The target is a lipase helper protein from Pseudopedobacter, possibly just one domain of it.

Target sequence: MKRFFVTASLAMGLLMSAYAQDQKPAVKIPYYSQEFLDELKATPEQKAAINKLMDDFKAESKKVKANTALSEDEKKAEIAKLTKDRTAAYYKVLNEEQNQYIKTKRKQLATEATQTN

Starting nanobody, numbered sequentially along the chain: QVQLQESGGGLVQAGGSLRLSCAASGGTFSIYMMGWFRQAPGKEREFVAASNVYSGSTYYADSVRGRFTISRDNAKNTVYLEMNSLKPEDTAVYYCAASLKMVSYLSFIAGPDFWGQGTQVTVSS

Here is the predicted structure of the unmutated complex.
């Protein structure tokens, strides 16, 4: 939370300050951390699947980056496809309640990032 | 262990259509990509089409793009290849293939983890 909260007659100042901070700061959820998986109440089976998913993604990304037959643009495109696949697989491992928890948390964090107190 | 079983091959006239099926069993949760390869007599096995099991992203060899469609039925753990506008050059044994780990399309083409037994497709002129 930002420490420089100012209220009252500074509605234009607060709006300008909030508006300046409304430039979409990255909302960071540590999706693959064990702490976040615990927060989700992920089962041991879900944790194992998600850990494997990240390990496989890292290994495959390294292969793509090392492939001298690919241009830099082609490497970026392949990494983007892998990232899309990883994201889809992550949410498929989780149940609907866990997926909803993430959506709510993301919205809450985005709201907090745009407010100055 | 994952087992792949193809069906739907046969003889068809040029211009005709055929639908191949591949049912996966024995561990489908671990499958990340499924697809089709083919091998004509005297030729190297070549990639035909693939689908990511989770994202639904699809990939096609240039020689079949626009004529073949890969699709998936998650409830049946089955992938399909709808082949339209068939040509004599499409004559081959068609193999279902799968990867058990997340792989790029290029890594899948280079070496899937599992293969089916193959089904013959013959296109007469």
């Amino acid at each position: 939370m930002k420490r420089f909260f100012v209220t009252a007659s500074l509605a234009m100042g607060l709006l300008m300050s909030a508006y300046a901070q409304d430039q979409k700061p990255a909302v960071k959820i540590p999706y693959y951390s064990q702490e976040f998986l615990d927060e989700l109440k992920a089962t041991p089976e879900q944790k194992a699947a998600i850990n494997k998913l990240m390990d496989d993604f890292k290994a495959e990304s390294k292969k793509v980056k090392a492939n001298t037959a690919l241009s830099e643009d082609e490497k970026k495109a392949e990494i983007a496809k892998l990232t899309k696949d990883r994201t889809a697989a992550y949410y498929k491992v989780l149940n609907e309640e866990q997926n909803q928890y993430i959506k709510t948390k993301r919205k809450q964090l985005a709201t907090e990032a745009t407010q100055t107190n | 262990q994952v087992q792949l079983q193809e069906s739907g091959g046969g003889l068809v006239q040029a211009g005709g259509s055929l639908r191949l099926s591949c049912a996966a069993s024995g561990g489908t949760f671990s499958i990340y990509m499924m697809g089709w390869f083919r091998q004509a007599p005297g030729k190297e096995r070549e990639f035909v089409a693939a689908s990511n099991v989770y994202s639904g992203s699809t990939y096609y060899a240039d020689s079949v793009r626009g004529r073949f469609t890969i699709s998936r039925d998650n409830a049946k753990n089955t992938v399909y290849l709808e082949m339209n506008s068939l040509k004599p050059e499409d004559t081959a044994v068609y193999y279902c293939a799968a990867s058990l780990k997340m792989v790029s399309y290029l890594s899948f083409i280079a070496g899937p983890d599992f293969w089916g037994q193959g089904t013959q497709v013959t296109v007469s002129s």

All structures and effects here are computed, not measured, with each effect reflecting a comparison between predicted interfaces.

## Trial 1: S104K

What happens when the binder's S104, in CDR3, becomes lysine? The predicted effect is strongly negative. Serine hydrogen-bonds to the target's E60 through both backbone and side chain, and touches L82. Lysine leaves no reliable binding pose, perhaps because it is too long for this spot despite its complementary charge.

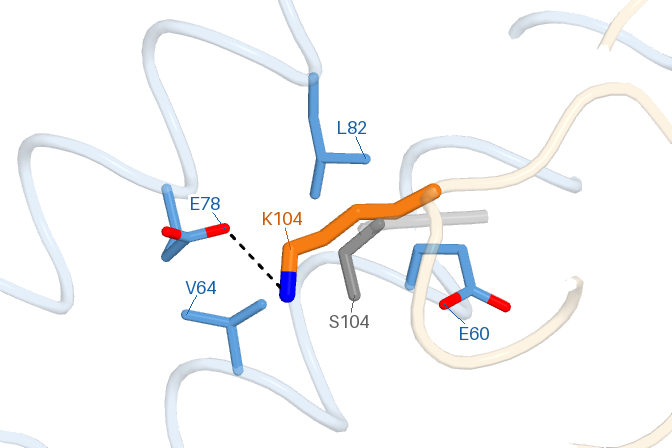
S104K near E60, V64, E78 and L82, with the old side chain gray, the new one orange and target residues blue. In every panel, a dashed line is a polar contact in that particular model; the discussion ignores those that don't recur across predictions.

## Trial 2: S104T

What about threonine there? The predicted effect is positive, and S104T enters the working design. Both hydrogen bonds to the target's E60 survive, and the extra methyl group may explain the added packing against it. Some CDR2 contacts with the target's K81 and D85 drop away.

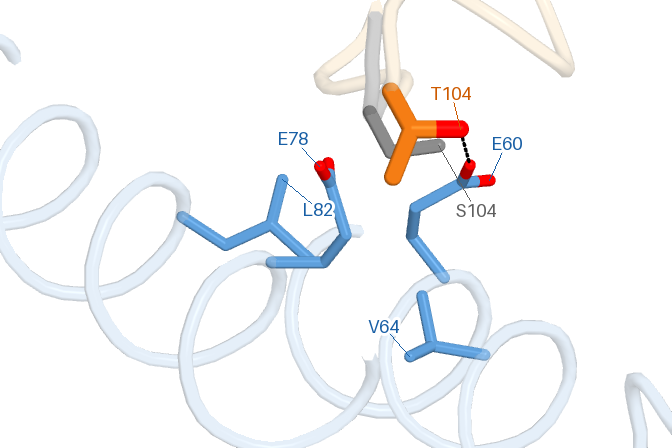
S104T beside the target's E60, V64, E78 and L82.

## Trial 3: Y32N

How does Y32N in CDR1 fare? Its predicted effect is negative. Tyrosine lies against the target's D85 and hydrogen-bonds to it, whereas asparagine, probably too short, makes no lasting contact. Added CDR2 packing does not compensate.

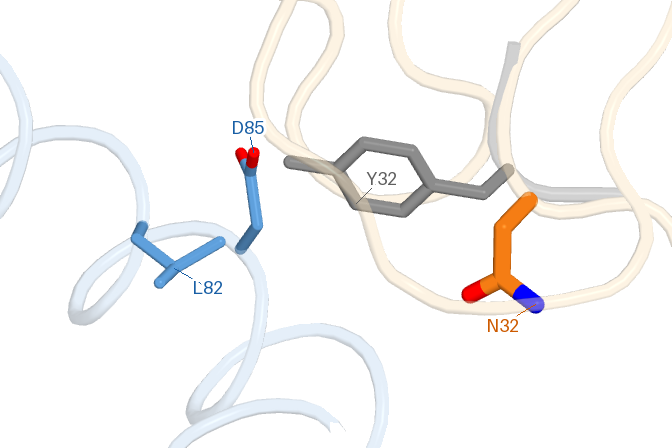
Y32N with the target's L82 and D85.

## Trial 4: K101R and T104K

What do K101R and T104K do together in CDR3? They have a large negative predicted effect. The binder's K101 sat near the target's like-charged K63 and T104 held E60, but now no dependable pose emerges. Lysine at 104 is the likelier cause, since it did the same alone.

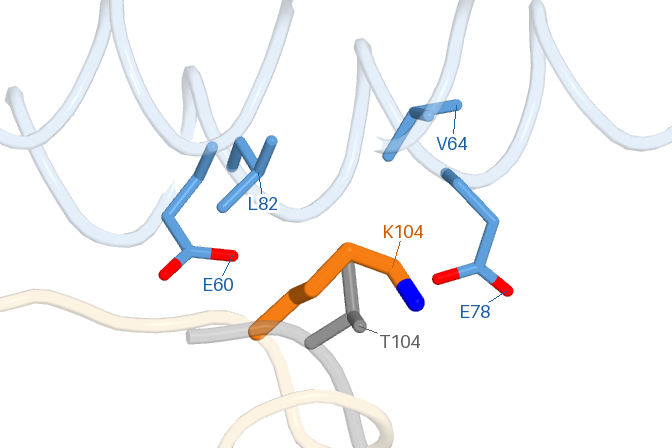
T104K among the target's E60, V64, E78 and L82.

## Trial 5: M102L

What if M102 in CDR3 becomes leucine? The predicted effect is positive, so the working design takes M102L. Leucine keeps methionine's contacts with the target's F57, L82, D85 and R86, adds L53, and forms a backbone hydrogen bond to D56. Its branched shape may fit this partly hydrophobic, helical surface more snugly. The binder's L100 also gains a backbone bond to the target's K52.

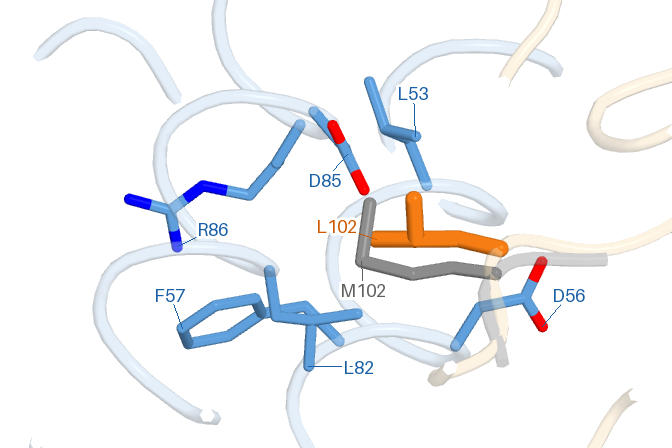
M102L against the target's L53, D56, F57, L82, D85 and R86.

## Trial 6: Y32A and L100T

What follows from Y32A in CDR1 with L100T in CDR3? The pair is negative in its predicted effect. Y32, by now resting on the target's L53, loses that contact as alanine, while T100 retains the backbone bond to the target's K52. With trial 3, this points to the missing ring, though L100T may contribute.

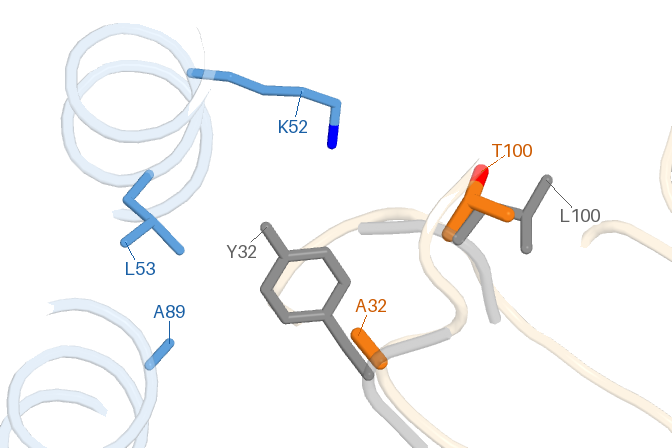
Y32A and L100T near the target's K52, L53 and A89.

## Trial 7: G56D

What does G56D do in CDR2? The predicted effect is neutral, and the mutation is not kept. Glycine had no stable contact; aspartate forms a salt bridge with the target's K84, and the binder's S57 bonds to the target's D85. The contacts do not explain why nothing is gained.

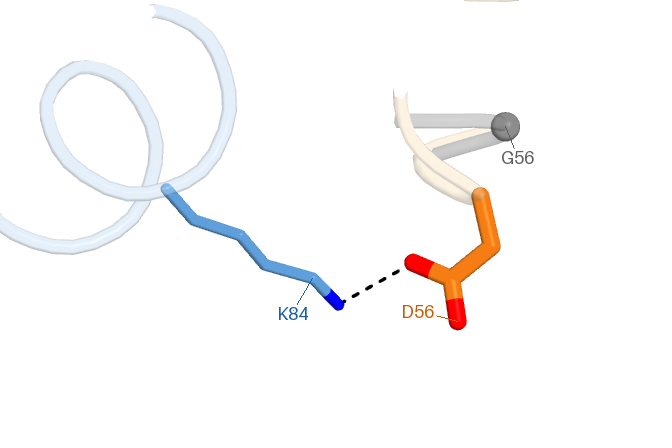
G56D and the target's K84.

## Trial 8: Y54F and T104S

How does Y54F in CDR2 combine with T104S? The predicted effect is negligible, so the working design stands. Phenylalanine covers the target's A88, A89 and K92 as tyrosine did, suggesting that the hydroxyl is dispensable. Serine keeps both bonds to the target's E60 but loses L82. The two mutations could be offsetting each other.

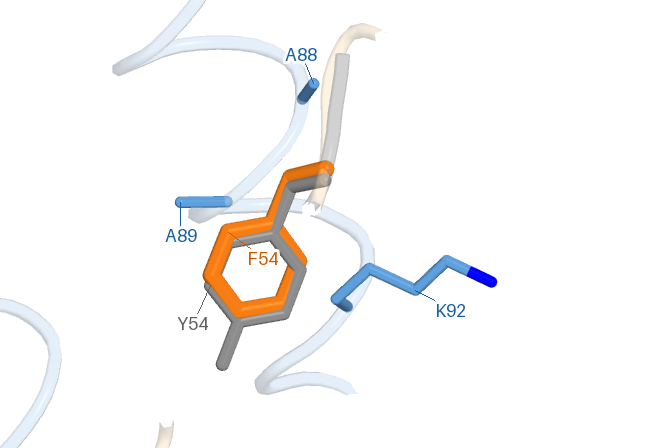
Y54F alongside the target's A88, A89 and K92.

## Trial 9: L106W and S107G

What comes of L106W and S107G in CDR3? The predicted effect is sharply negative. Tryptophan trades leucine's contact with the target's L70 for E60 and K63, and glycine loses serine's hydrogen bond to E60. The binder shifts, and its Y54 leaves the target's A88 and A89. Added bulk, the lost hydroxyl or both could be responsible.

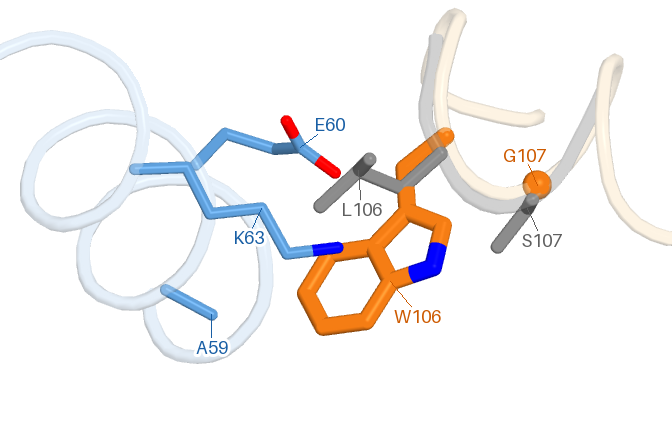
L106W and S107G near the target's A59, E60 and K63, with the old binder overlaid on the new pose.

## Trial 10: L102F and T104S

What is the result of pairing L102F with T104S? A negative effect is predicted. Phenylalanine touches the same target residues as leucine, though packing replaces the backbone bond to D56, and serine loses the target's L82. The binder's Y32, L100 and L106 also lose contacts. The ring may crowd the site, but its role is not isolated.

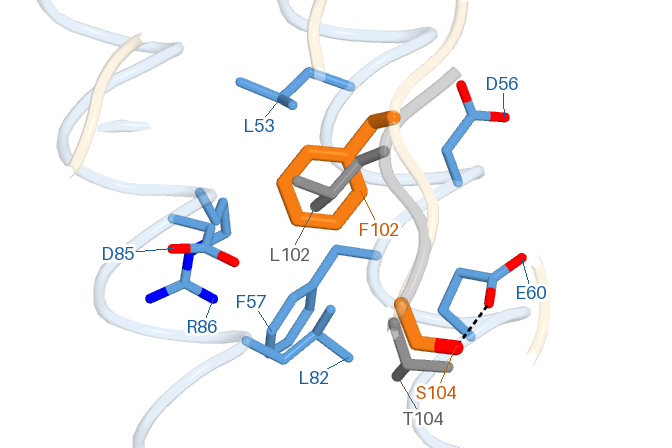
L102F and T104S with the target's L53, D56, F57, E60, L82, D85 and R86.

## Trial 11: V53W and Y105R

What happens with V53W in CDR2 and Y105R in CDR3? Together they have a positive predicted effect, and both join the working design. Binder position 53 makes no consistent target contact before or after. Y105 had none either, but arginine forms a salt bridge with the target's E78, albeit near the like-charged K81. That bridge is a plausible cause, although neither mutation is tested alone.

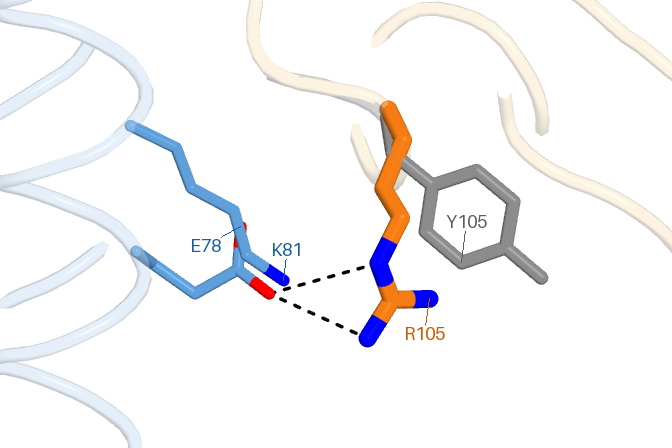
Y105R with the target's E78 and K81.

## Trial 12: L100M

How does methionine do in place of L100? Its predicted effect is essentially nil, and leucine stays. Both bond to the target's K52 through the backbone, which probably makes the side chain less important.

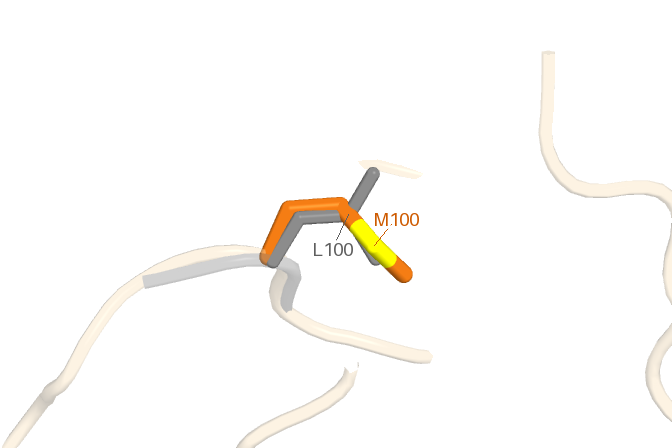
L100M, with no target residue close enough to be drawn.

## Trial 13: L102F and R105V

What about L102F together with R105V? The predicted effect is heavily negative. Phenylalanine retains leucine's contacts and adds packing and a backbone bond with the target's D56, which leucine by now no longer makes. Valine gives up the salt bridge to the target's E78, and the binder's L106 loses the target's L70. Either mutation could account for the decline.

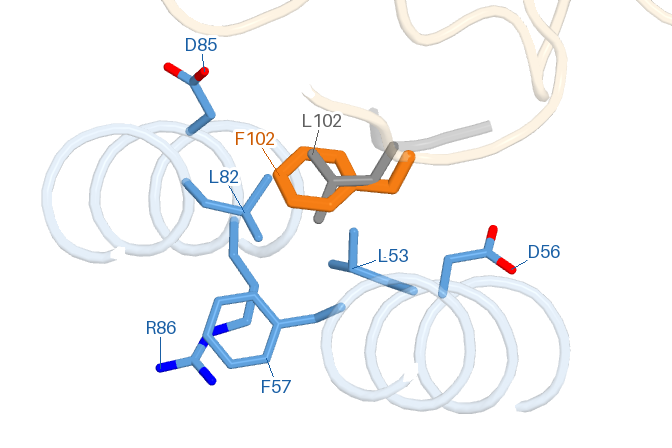
L102F amid the target's L53, D56, F57, L82, D85 and R86.

## Trial 14: T104Y

What does tyrosine do at binder position 104? It has a strongly negative predicted effect. Both hydrogen bonds to the target's E60 disappear, and the binder moves as the ring settles against L53, F57 and neighboring target residues, the patch that L102 uses. Tyrosine touches more of the target, but seems too large for threonine's place.

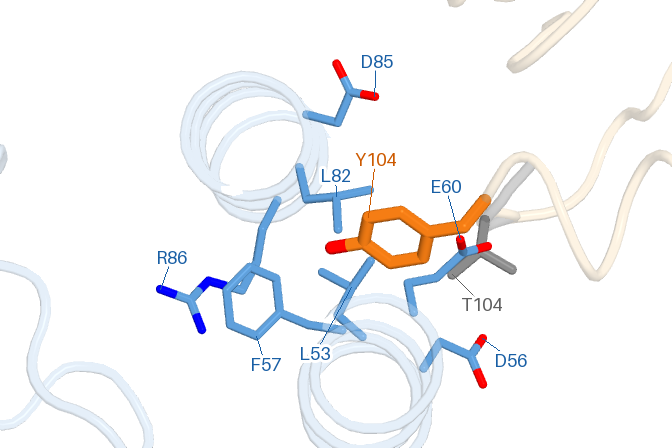
T104Y near the target's L53, D56, F57, E60, L82, D85 and R86, with the old binder overlaid on the new pose.

## Trial 15: N52K and T104V

How do N52K in CDR2 and T104V fare together? The predicted effect is negative and large, with no trustworthy pose. The binder's N52 had hydrogen-bonded to the target's D85, and T104 to its E60. Valine has threonine's shape without the hydroxyl, and lysine is much longer than asparagine, so either could disrupt an anchor.

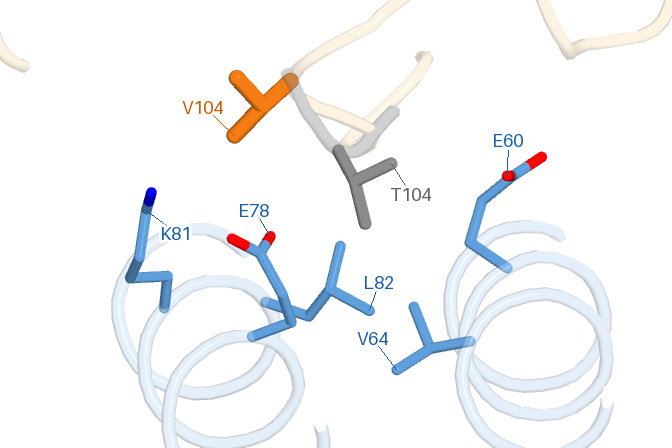
T104V near the target's E60, V64, E78, K81 and L82.

## Trial 16: L102M

What if L102 returns to methionine? The predicted effect is markedly negative. Methionine still reaches the target's L53, F57, L82 and R86, but exchanges D85 for D56. The preference for leucine agrees with trial 5, though this small change in contacts hardly explains the size of the loss.

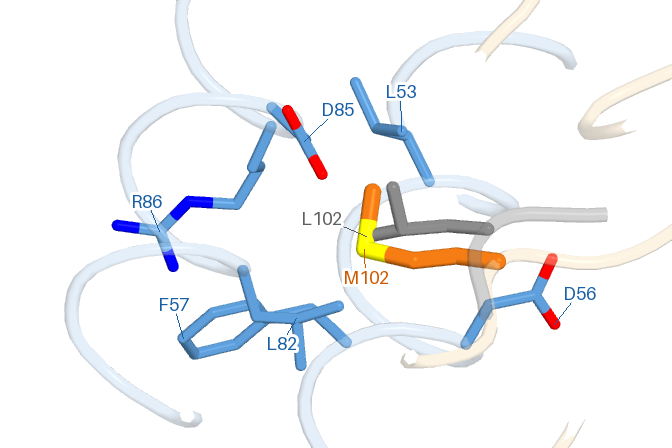
L102M with the target's L53, D56, F57, L82, D85 and R86.

## What the predictions favor

The best design carries V53W, M102L, S104T and Y105R. Its predicted interface is confident and far better than the starting one.

Final sequence: QVQLQESGGGLVQAGGSLRLSCAASGGTFSIYMMGWFRQAPGKEREFVAASNWYSGSTYYADSVRGRFTISRDNAKNTVYLEMNSLKPEDTAVYYCAASLKLVTRLSFIAGPDFWGQGTQVTVSS

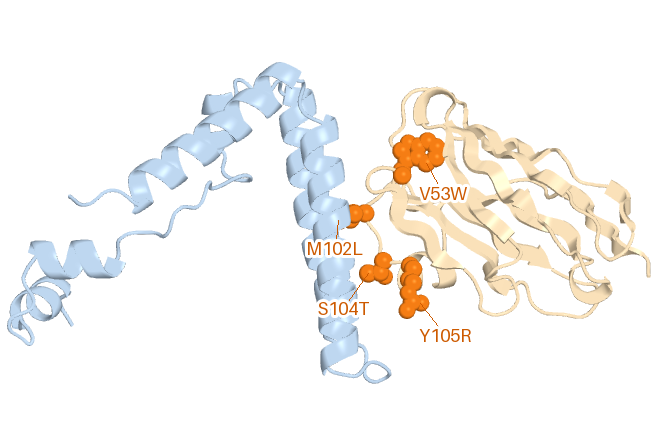
The final complex, with the target pale blue, the binder pale orange and side chains that differ from the start as orange spheres.

The predictions favor a CDR3 that fits closely against the target's helices. Binder position 102 does best with leucine, against the target's L53, F57, L82, D85 and R86. Position 104 wants a small hydroxyl side chain for the target's E60, with threonine ahead of serine in the only direct comparison. Arginine at 105, paired with the target's E78, is favored less certainly because it arrives with V53W.

Around this core, the predictions support keeping the binder's Y32, an aromatic ring at 54 over the target's A88, A89 and K92, and the small polar N52 and S55 at the target's D85. The binder's L106 and S107, which meet the target's L70 and E60, also appear worth retaining.

The predictions disfavor lysine or tyrosine at 104, methionine at 102 and a smaller residue at 32. Phenylalanine at 102 and valine at 104 are suspect too, though seen only in combinations.